A lone tryptophan, set in a loop, shared the binding site with a group of phenylalanines and arginines on the target, the UPF0127 protein H5T37_02485 from Methanobacteriales. The binder was a 66-residue minibinder that met this site mainly with its second and third helices. All structures and effects on binding here were computed, so they are plausible estimates rather than measurements.

Target sequence: MTILKVLNKTRNECLGNVKIADTFISRFKGLMFKKDIKEGLLLKMPEGRGRGGSSIHMFFMRISLDVIFLDAEKRVVDLATLKPWQVYIPNKPAKYIIELPQGSIADSGTRIGDIIEFYK

Starting binder: QEEEELLDGNFSPEERRRFFLEEGDEEALEFFDFLVAASKEDPDATEEQRNLAYRMFVREWRADQQ

Folding the sequences together gives this model.
């Protein structure tokens, strides 16, 4: 299983570690049923997804998550804190979606327009 | 029209599992059956939320096959 480090390059702030979800099942399952998490999740979206195809569901979640939506250049286009059973449609299409423990956005100071970097 | 019913129709879980069987997608069928069972056991899930989850699963499954 591949683990990536996530950095807010604009602010030089660590956002934590994520696992990659790049299959249909892994993306849909996400972090379902987890009562706590050590790693977040990086969803890589298929090509041609619009705003609706970049939507996020919190079905079967046990915890709230901070969610960061990125365009293909890894620029933050939307941010949300989502509760169990919510569905959310981002303001703009997203190529990458990052799910992190609640509080991660505030703790890092991440804002729309920031550039994000993933590395091993 | 069948695609529209697949995405927007008000099918039961039993009717929806037929879609996966017809495509021979055993992994999707197995996970779908798990979601149906888990949703019935979840005290926070309303019937509307369960049905939305089933519809979104089918919608995203079909999109991924293309």
């Amino acid at each position: 299983m591949t683990i990536l480090k996530v950095l807010n390059k604009t602010r030089n702030e660590c956002l934590g570690n994520v696992k990659i979800a790049d299959t249909f099942i892994s993306r849909f399952k996400g972090l379902m049923f987890k009562k706590d998490i050590k790693e977040g999740l990086l969803l890589k979206m298929p090509e041609g997804r619009g705003r609706g195809g970049s939507s996020i569901h919190m079905f079967f979640m046990r915890i709230s998550l901070d969610v960061i939506f990125l365009d293909a250049e890894k620029r933050v286009v939307d941010l949300a804190t989502l509760k169990p059973w919510q569905v959310y449609i981002p303001n703009k299409p997203a190529k990458y979606i990052i799910e992190l423990p609640q509080g991660s956005i505030a703790d890092s100071g991440t804002r729309i327009g920031d550039i994000i970097e993933f590395y091993k | 029209q069948e695609e529209e019913e697949l995405l927007d129709g008000n099918f039961s879980p039993e009717e929806r599992r037929r879609f996966f069987l017809e495509e021979g997608d055993e992994e999707a069928l197995e996970f779908f059956d798990f979601l149906v069972a888990a949703s019935k056991e979840d005290p926070d899930a309303t019937e509307e939320q369960r049905n939305l989850a089933y519809r979104m699963f089918v919608r995203e499954w079909r999109a991924d096959q293309q």

Each mutant was built on the working design, the best binder so far, and compared with it. The first had aspartate in place of Phe34, glutamate in place of Ala45 and methionine in place of Phe57. On the target, Phe34 had touched Phe33, Ala45 had touched Trp85, and Phe57 had lain against Phe24, Ile25 and Phe28. The mutant ranked far lower. It could not be placed reliably on the target, so the loss could not be traced to particular contacts.

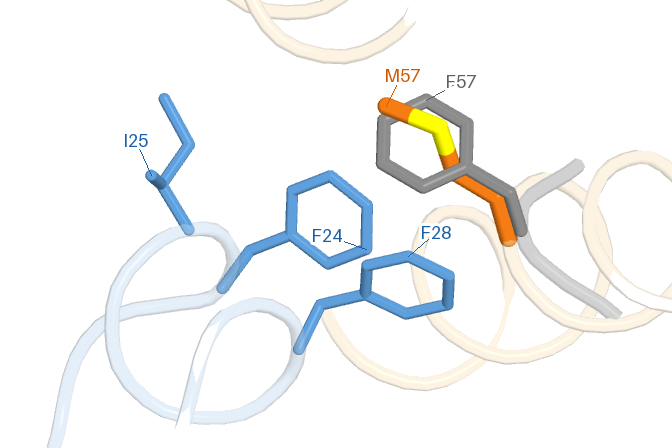
Methionine in place of Phe57 near target Phe24, Ile25 and Phe28, with the old side chain gray, the new one orange and the target blue. These views use one predicted model apiece and draw its polar contacts as dashes; the text counts only contacts that most of the models share.

Next came leucine in place of Ala63, a helix 3 residue that only grazed target Arg49. This was predicted to stabilize the complex and was kept. Leucine rested against Arg49, probably because it was long enough to reach the hydrocarbon part of that side chain.

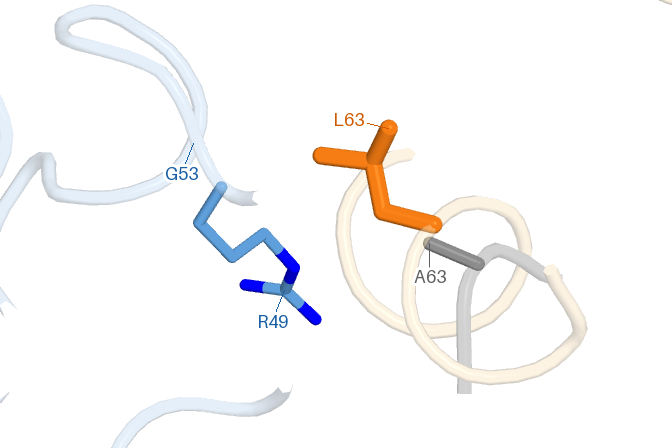
Leucine in place of Ala63, with target Arg49 and Gly53.

Asparagine in place of Glu27, leucine in place of Phe31 and glutamate in place of Leu52 were tried together. In helix 2, Glu27 had touched target Ile25, and Phe31 both Ile25 and Lys29; in helix 3, Leu52 had met target Phe59. The combination ranked lower. Leu31 and Glu52 kept those partners, but Asn27 hardly reached Ile25, and binder Phe57 lost it. Thinner cover of Ile25, or a charge beside Phe59, may have been the cost.

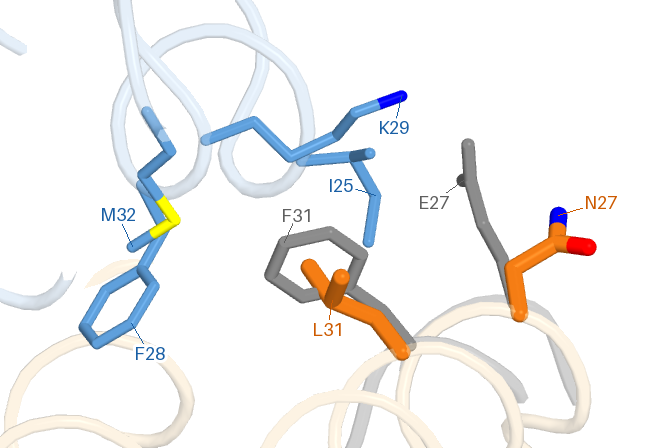
Leucine in place of Phe31 and asparagine in place of Glu27, with target Ile25, Phe28, Lys29 and Met32.

Aspartate in place of Glu60 shortened a helix 3 side chain lying against target Phe24 and Phe28. The mutant ranked higher and became the working design. Asp60 had the same partners and charge, so the contacts did not explain the gain.

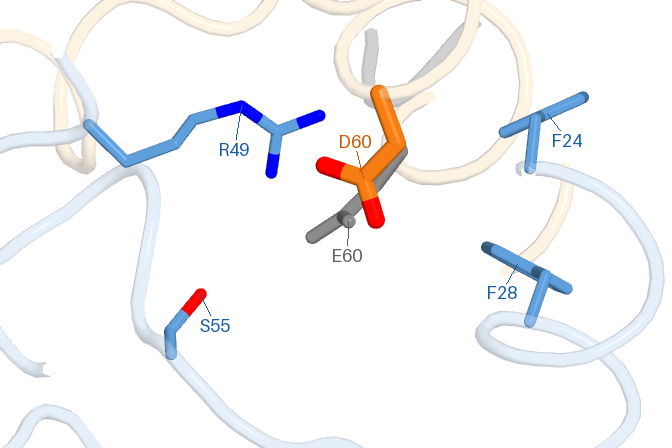
Aspartate in place of Glu60, with target Phe24, Phe28, Arg49 and Ser55.

Another mutant paired asparagine in place of Phe31 with threonine in place of Asp64. Phe31 had covered target Ile25 and Lys29, while Asp64 had touched target Phe24 and formed salt bridges with Arg27 and Arg49. The pair was predicted to destabilize the complex greatly. Thr64 kept Phe24 but lost the bridges, Asn31 lost Lys29, and binder Leu35 left target Met32. Lost charge pairing and looser packing could both have contributed.

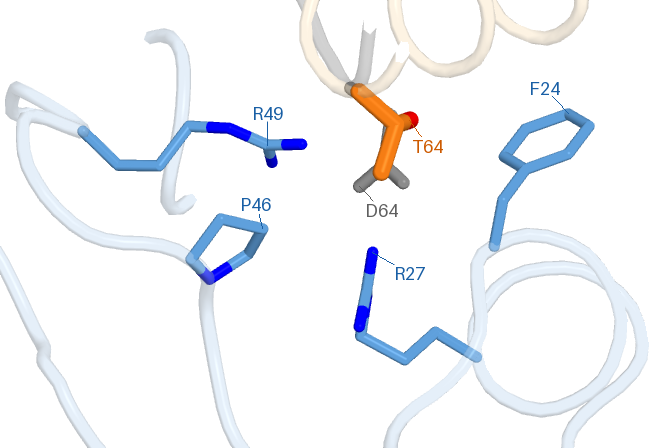
Threonine in place of Asp64, with target Phe24, Arg27, Pro46 and Arg49.

The binder's loops then received tyrosine in place of Glu3, proline in place of Gly9 and glycine in place of Ala45. Only Ala45 had held a steady partner, target Trp85. This mutant ranked lower. Tyr3 and Pro9 stayed off the target, Gly45 merely brushed Trp85, and binder Ala38 and Met56 lost target Phe60 and His57, respectively. Altered loop geometry may have shifted the helices, outweighing a new salt bridge from binder Asp44 to target Arg62.

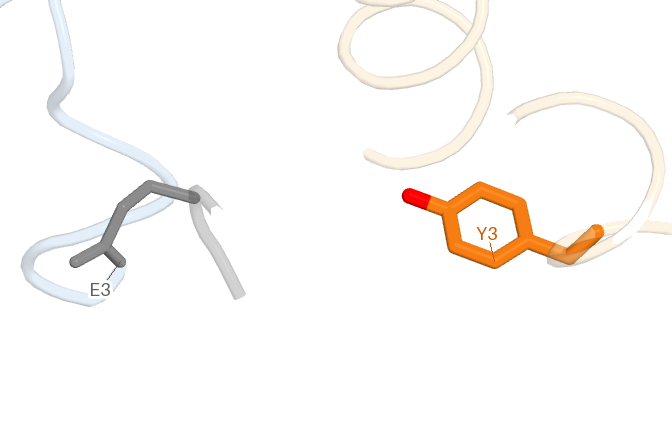
Tyrosine in place of Glu3, with the old binder laid onto the new pose and no target residue close enough to draw.

Asparagine in place of Glu3 changed that partnerless loop position alone. The ranking was essentially unchanged, and the mutation was not kept. Asn3 found no lasting contact either.

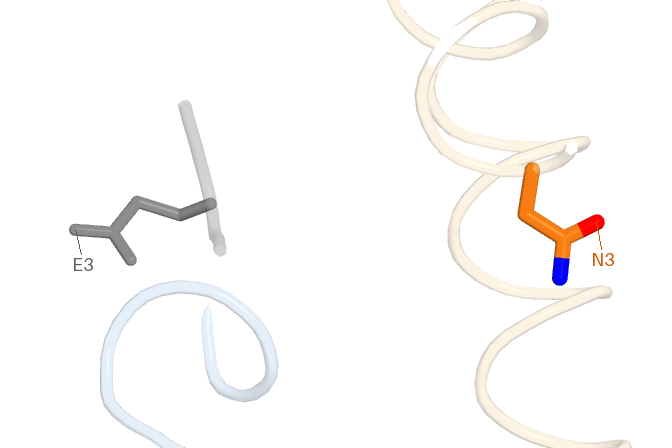
Asparagine in place of Glu3, with the old binder overlaid on the new pose and no target residue near enough to show.

Isoleucine in place of Phe34 altered the helix 2 residue resting on target Phe33. It was predicted to destabilize the complex. Ile34 made no steady contact, although binder Ala38 picked up Phe33. Being hydrophobic was apparently not enough: the shorter, branched side chain lacked the ring's reach.

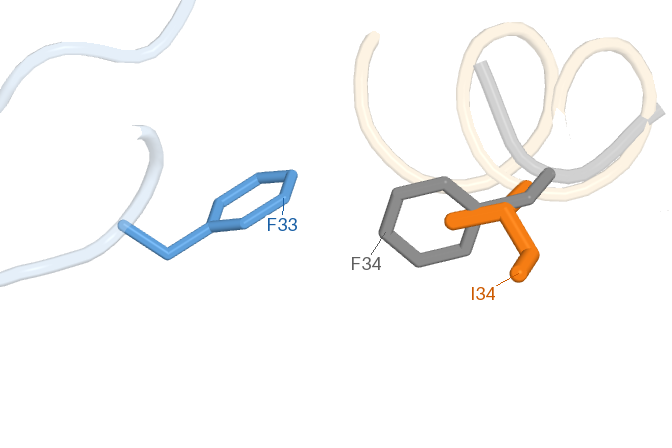
Isoleucine in place of Phe34, with target Phe33.

Methionine in place of Glu27 came with tyrosine in place of Ala53 and serine in place of Arg59. Glu27 had touched target Ile25, Ala53 had touched target Phe59, and Arg59 had hydrogen-bonded to target Ser55 and the Gly52 backbone. The result ranked far lower. Tyr53 added target Phe60, but Met27 only skimmed Ile25 and Ser59 lost the hydrogen bonds. Their loss, or the rigid bulk of tyrosine, might have been responsible.

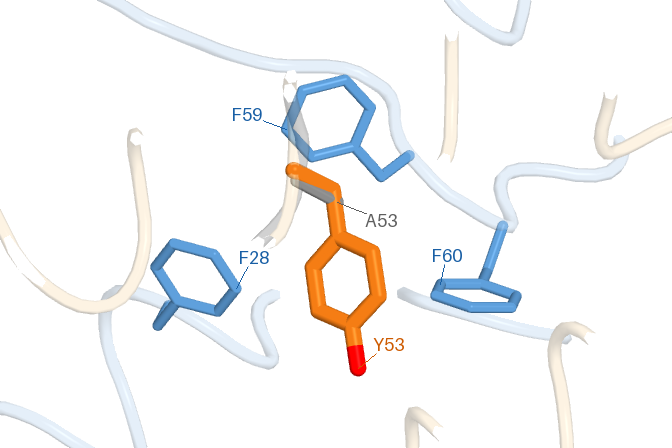
Tyrosine in place of Ala53, with target Phe28, Phe59 and Phe60.

Proline in place of Glu2, a loop residue without a steady partner, was combined with methionine in place of Ala53, the helix 3 neighbor of target Phe59. Together they were predicted to stabilize the complex, and both were carried forward. Met53 spanned target Phe59 and Phe60, and binder Phe31 gained target Phe28, though binder Leu52 and Phe57 lost some packing. Since Pro2 stayed off the target, flexible methionine fitting among the rings was the likelier cause, but it was never tested alone.

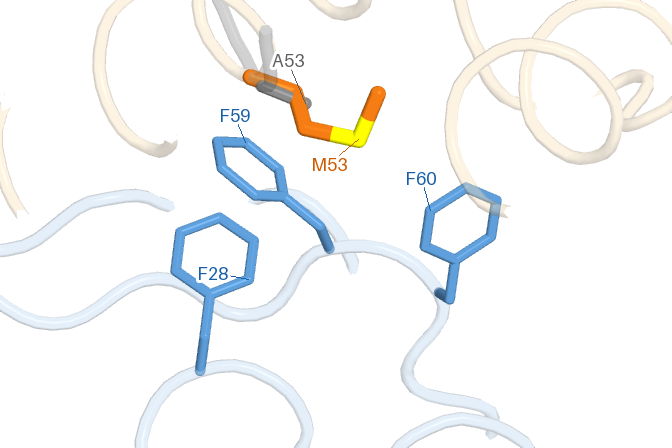
Methionine in place of Ala53, with target Phe28, Phe59 and Phe60.

Glutamate in place of Asp42 lengthened a loop residue then in faint contact with target Phe60 and Trp85. The mutant ranked about level, leaving the working design as it was. Glu42 formed a salt bridge with target Arg62 and leaned on Trp85, gains perhaps offset by the cost of ordering a longer side chain.

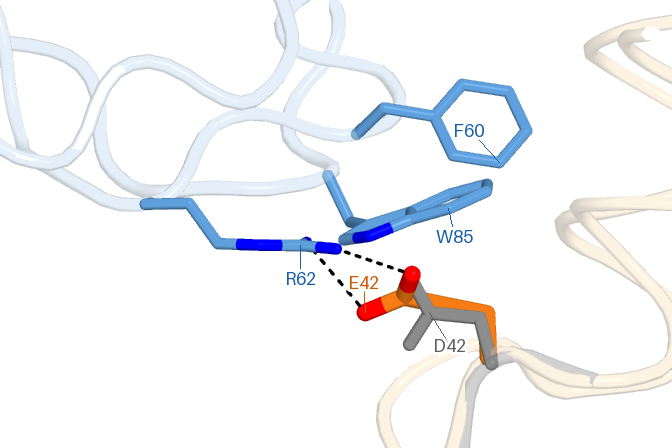
Glutamate in place of Asp42, with target Phe60, Arg62 and Trp85.

The next mutant had asparagine in place of Asp42, methionine in place of Phe57 and leucine in place of Arg59. On the target, Asp42 had grazed Phe60 and Trp85, Phe57 had met Phe24 and Phe28, and Arg59 had bonded to Gly52 and Ser55. It ranked lower. Asn42 settled on Phe60 and Met57 kept its aromatic partners, but Leu59 lost touch with the target. Missing hydrogen bonds and weaker ring packing were both plausible causes.

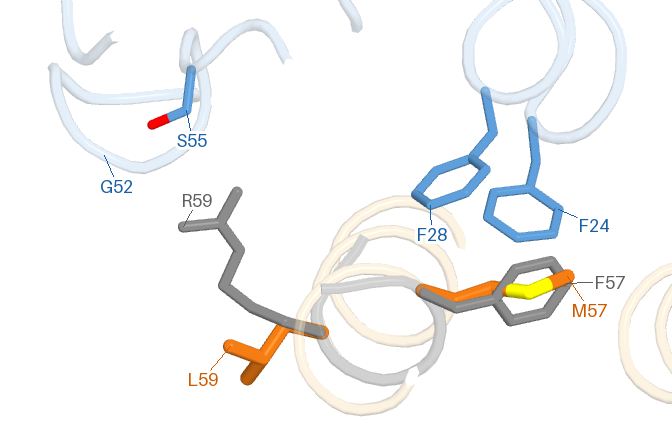
Methionine in place of Phe57 and leucine in place of Arg59, with target Phe24, Phe28, Gly52 and Ser55.

Isoleucine in place of both Phe34 and Leu35 accompanied serine in place of Arg59. Phe34 had covered target Phe33, Leu35 had nestled among target Phe28, Met32 and Phe60, and Arg59 had held target Gly52 and Ser55. The set was predicted to destabilize the complex. Of those contacts, only Ile35 against Phe60 remained. Ile34 had already been costly alone, so the other mutations' share was uncertain.

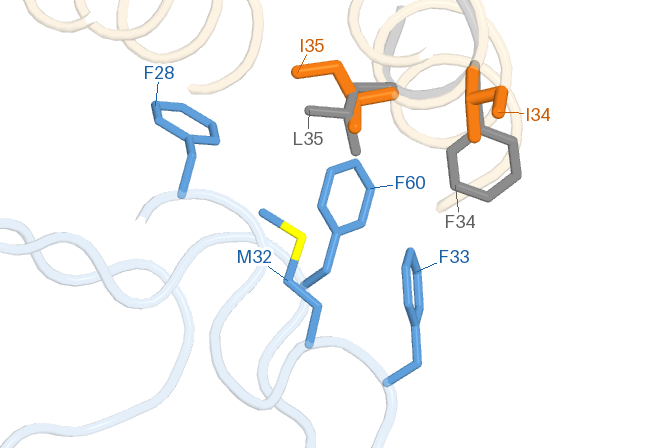
Isoleucine in place of both Leu35 and Phe34, with target Phe28, Met32, Phe33 and Phe60.

Lysine in place of Ala38 and tryptophan in place of Phe57 enlarged a residue touching target Phe60 and another touching target Phe24 and Phe28. This mutant ranked lower. Both kept their partners, but binder Phe31 and Asp60 lost target Phe28, suggesting that the added bulk disturbed nearby packing.

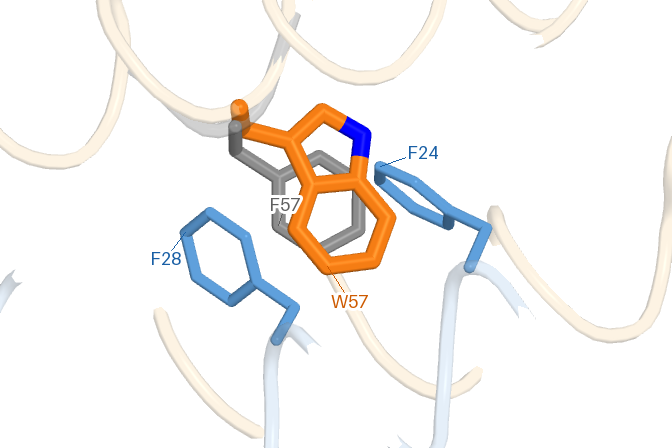
Tryptophan in place of Phe57, with target Phe24 and Phe28.

Near the end of helix 3, tyrosine in place of Leu63 was paired with isoleucine in place of Asp64. Leu63 had rested on target Arg49, while Asp64 had touched target Phe24 and paired with Arg27 and Arg49. The mutations were predicted to destabilize the complex. Tyr63 kept Arg49 and added target Gly53, but Ile64 retained only Phe24. The lost salt bridges probably outweighed the added packing.

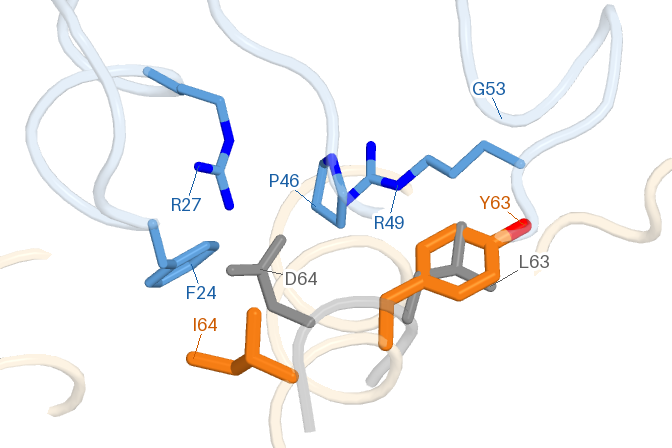
Isoleucine in place of Asp64 and tyrosine in place of Leu63, with target Phe24, Arg27, Pro46, Arg49 and Gly53.

Tyrosine in place of Phe19, alanine in place of Ser39 and glycine in place of Ala45 made up another mutant. Phe19, in helix 1, had no regular target partner; Ser39 had touched target Phe60, and Ala45 target Trp85. The mutant ranked higher, and all three mutations were kept. Tyr19 stayed off the target and the other two contacts faded, but binder Glu4 now lay against target Gly50 and Gly52, hydrogen-bonding to the Gly50 backbone. A small shift in pose may have allowed this, though no single mutation could be credited, and Gly45 had also appeared in a lower-ranked mutant.

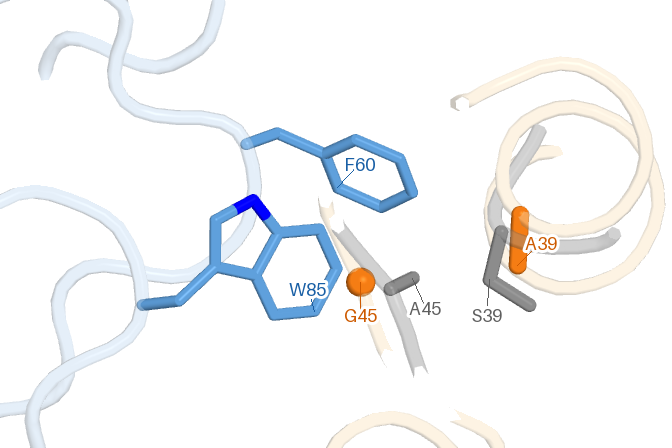
Alanine in place of Ser39 and glycine in place of Ala45, with target Phe60 and Trp85.

That mutant was the best overall. Carrying Pro2, Tyr19, Ala39, Gly45, Met53, Asp60 and Leu63, it ranked far higher than the start and had a confidently predicted interface.

Final binder: QPEEELLDGNFSPEERRRYFLEEGDEEALEFFDFLVAAAKEDPDGTEEQRNLMYRMFVRDWRLDQQ

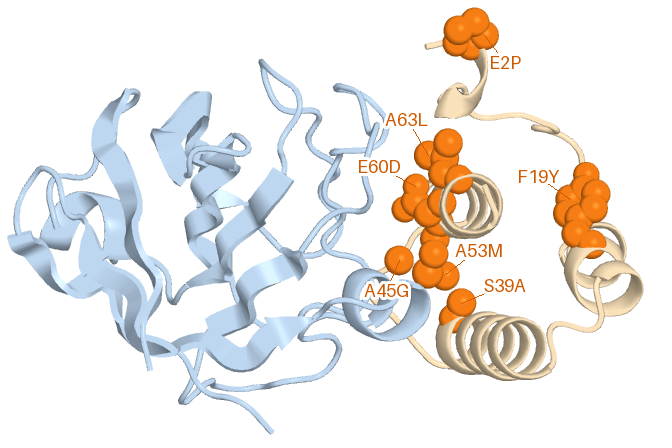
The whole final complex, with the target pale blue, the binder pale orange and side chains that differ from the start as orange spheres.

Against this target, the predictions favored a closely fitted hydrophobic face: binder Phe31, Phe34, Leu35, Met53, Met56, Phe57 and Trp61 over target Phe24, Phe28, Phe33, Phe59 and Phe60. Around it, they favored aspartate at binder position 60, leucine at 63 against target Arg49, and an acid at 64 for target Arg27 and Arg49. Hydrogen bonds completed the modelled rim, from binder Arg59 to target Ser55, binder Gln49 to the target's Trp85 backbone, and binder Glu4 to the target's glycine-rich loop. The clearest thing to avoid was trading the ring at binder position 34 for isoleucine. On the weaker evidence of combined mutations, the predictions also disfavored replacing Phe31 or Phe57, placing a bulky residue at 38, and giving up Arg59 or Asp64.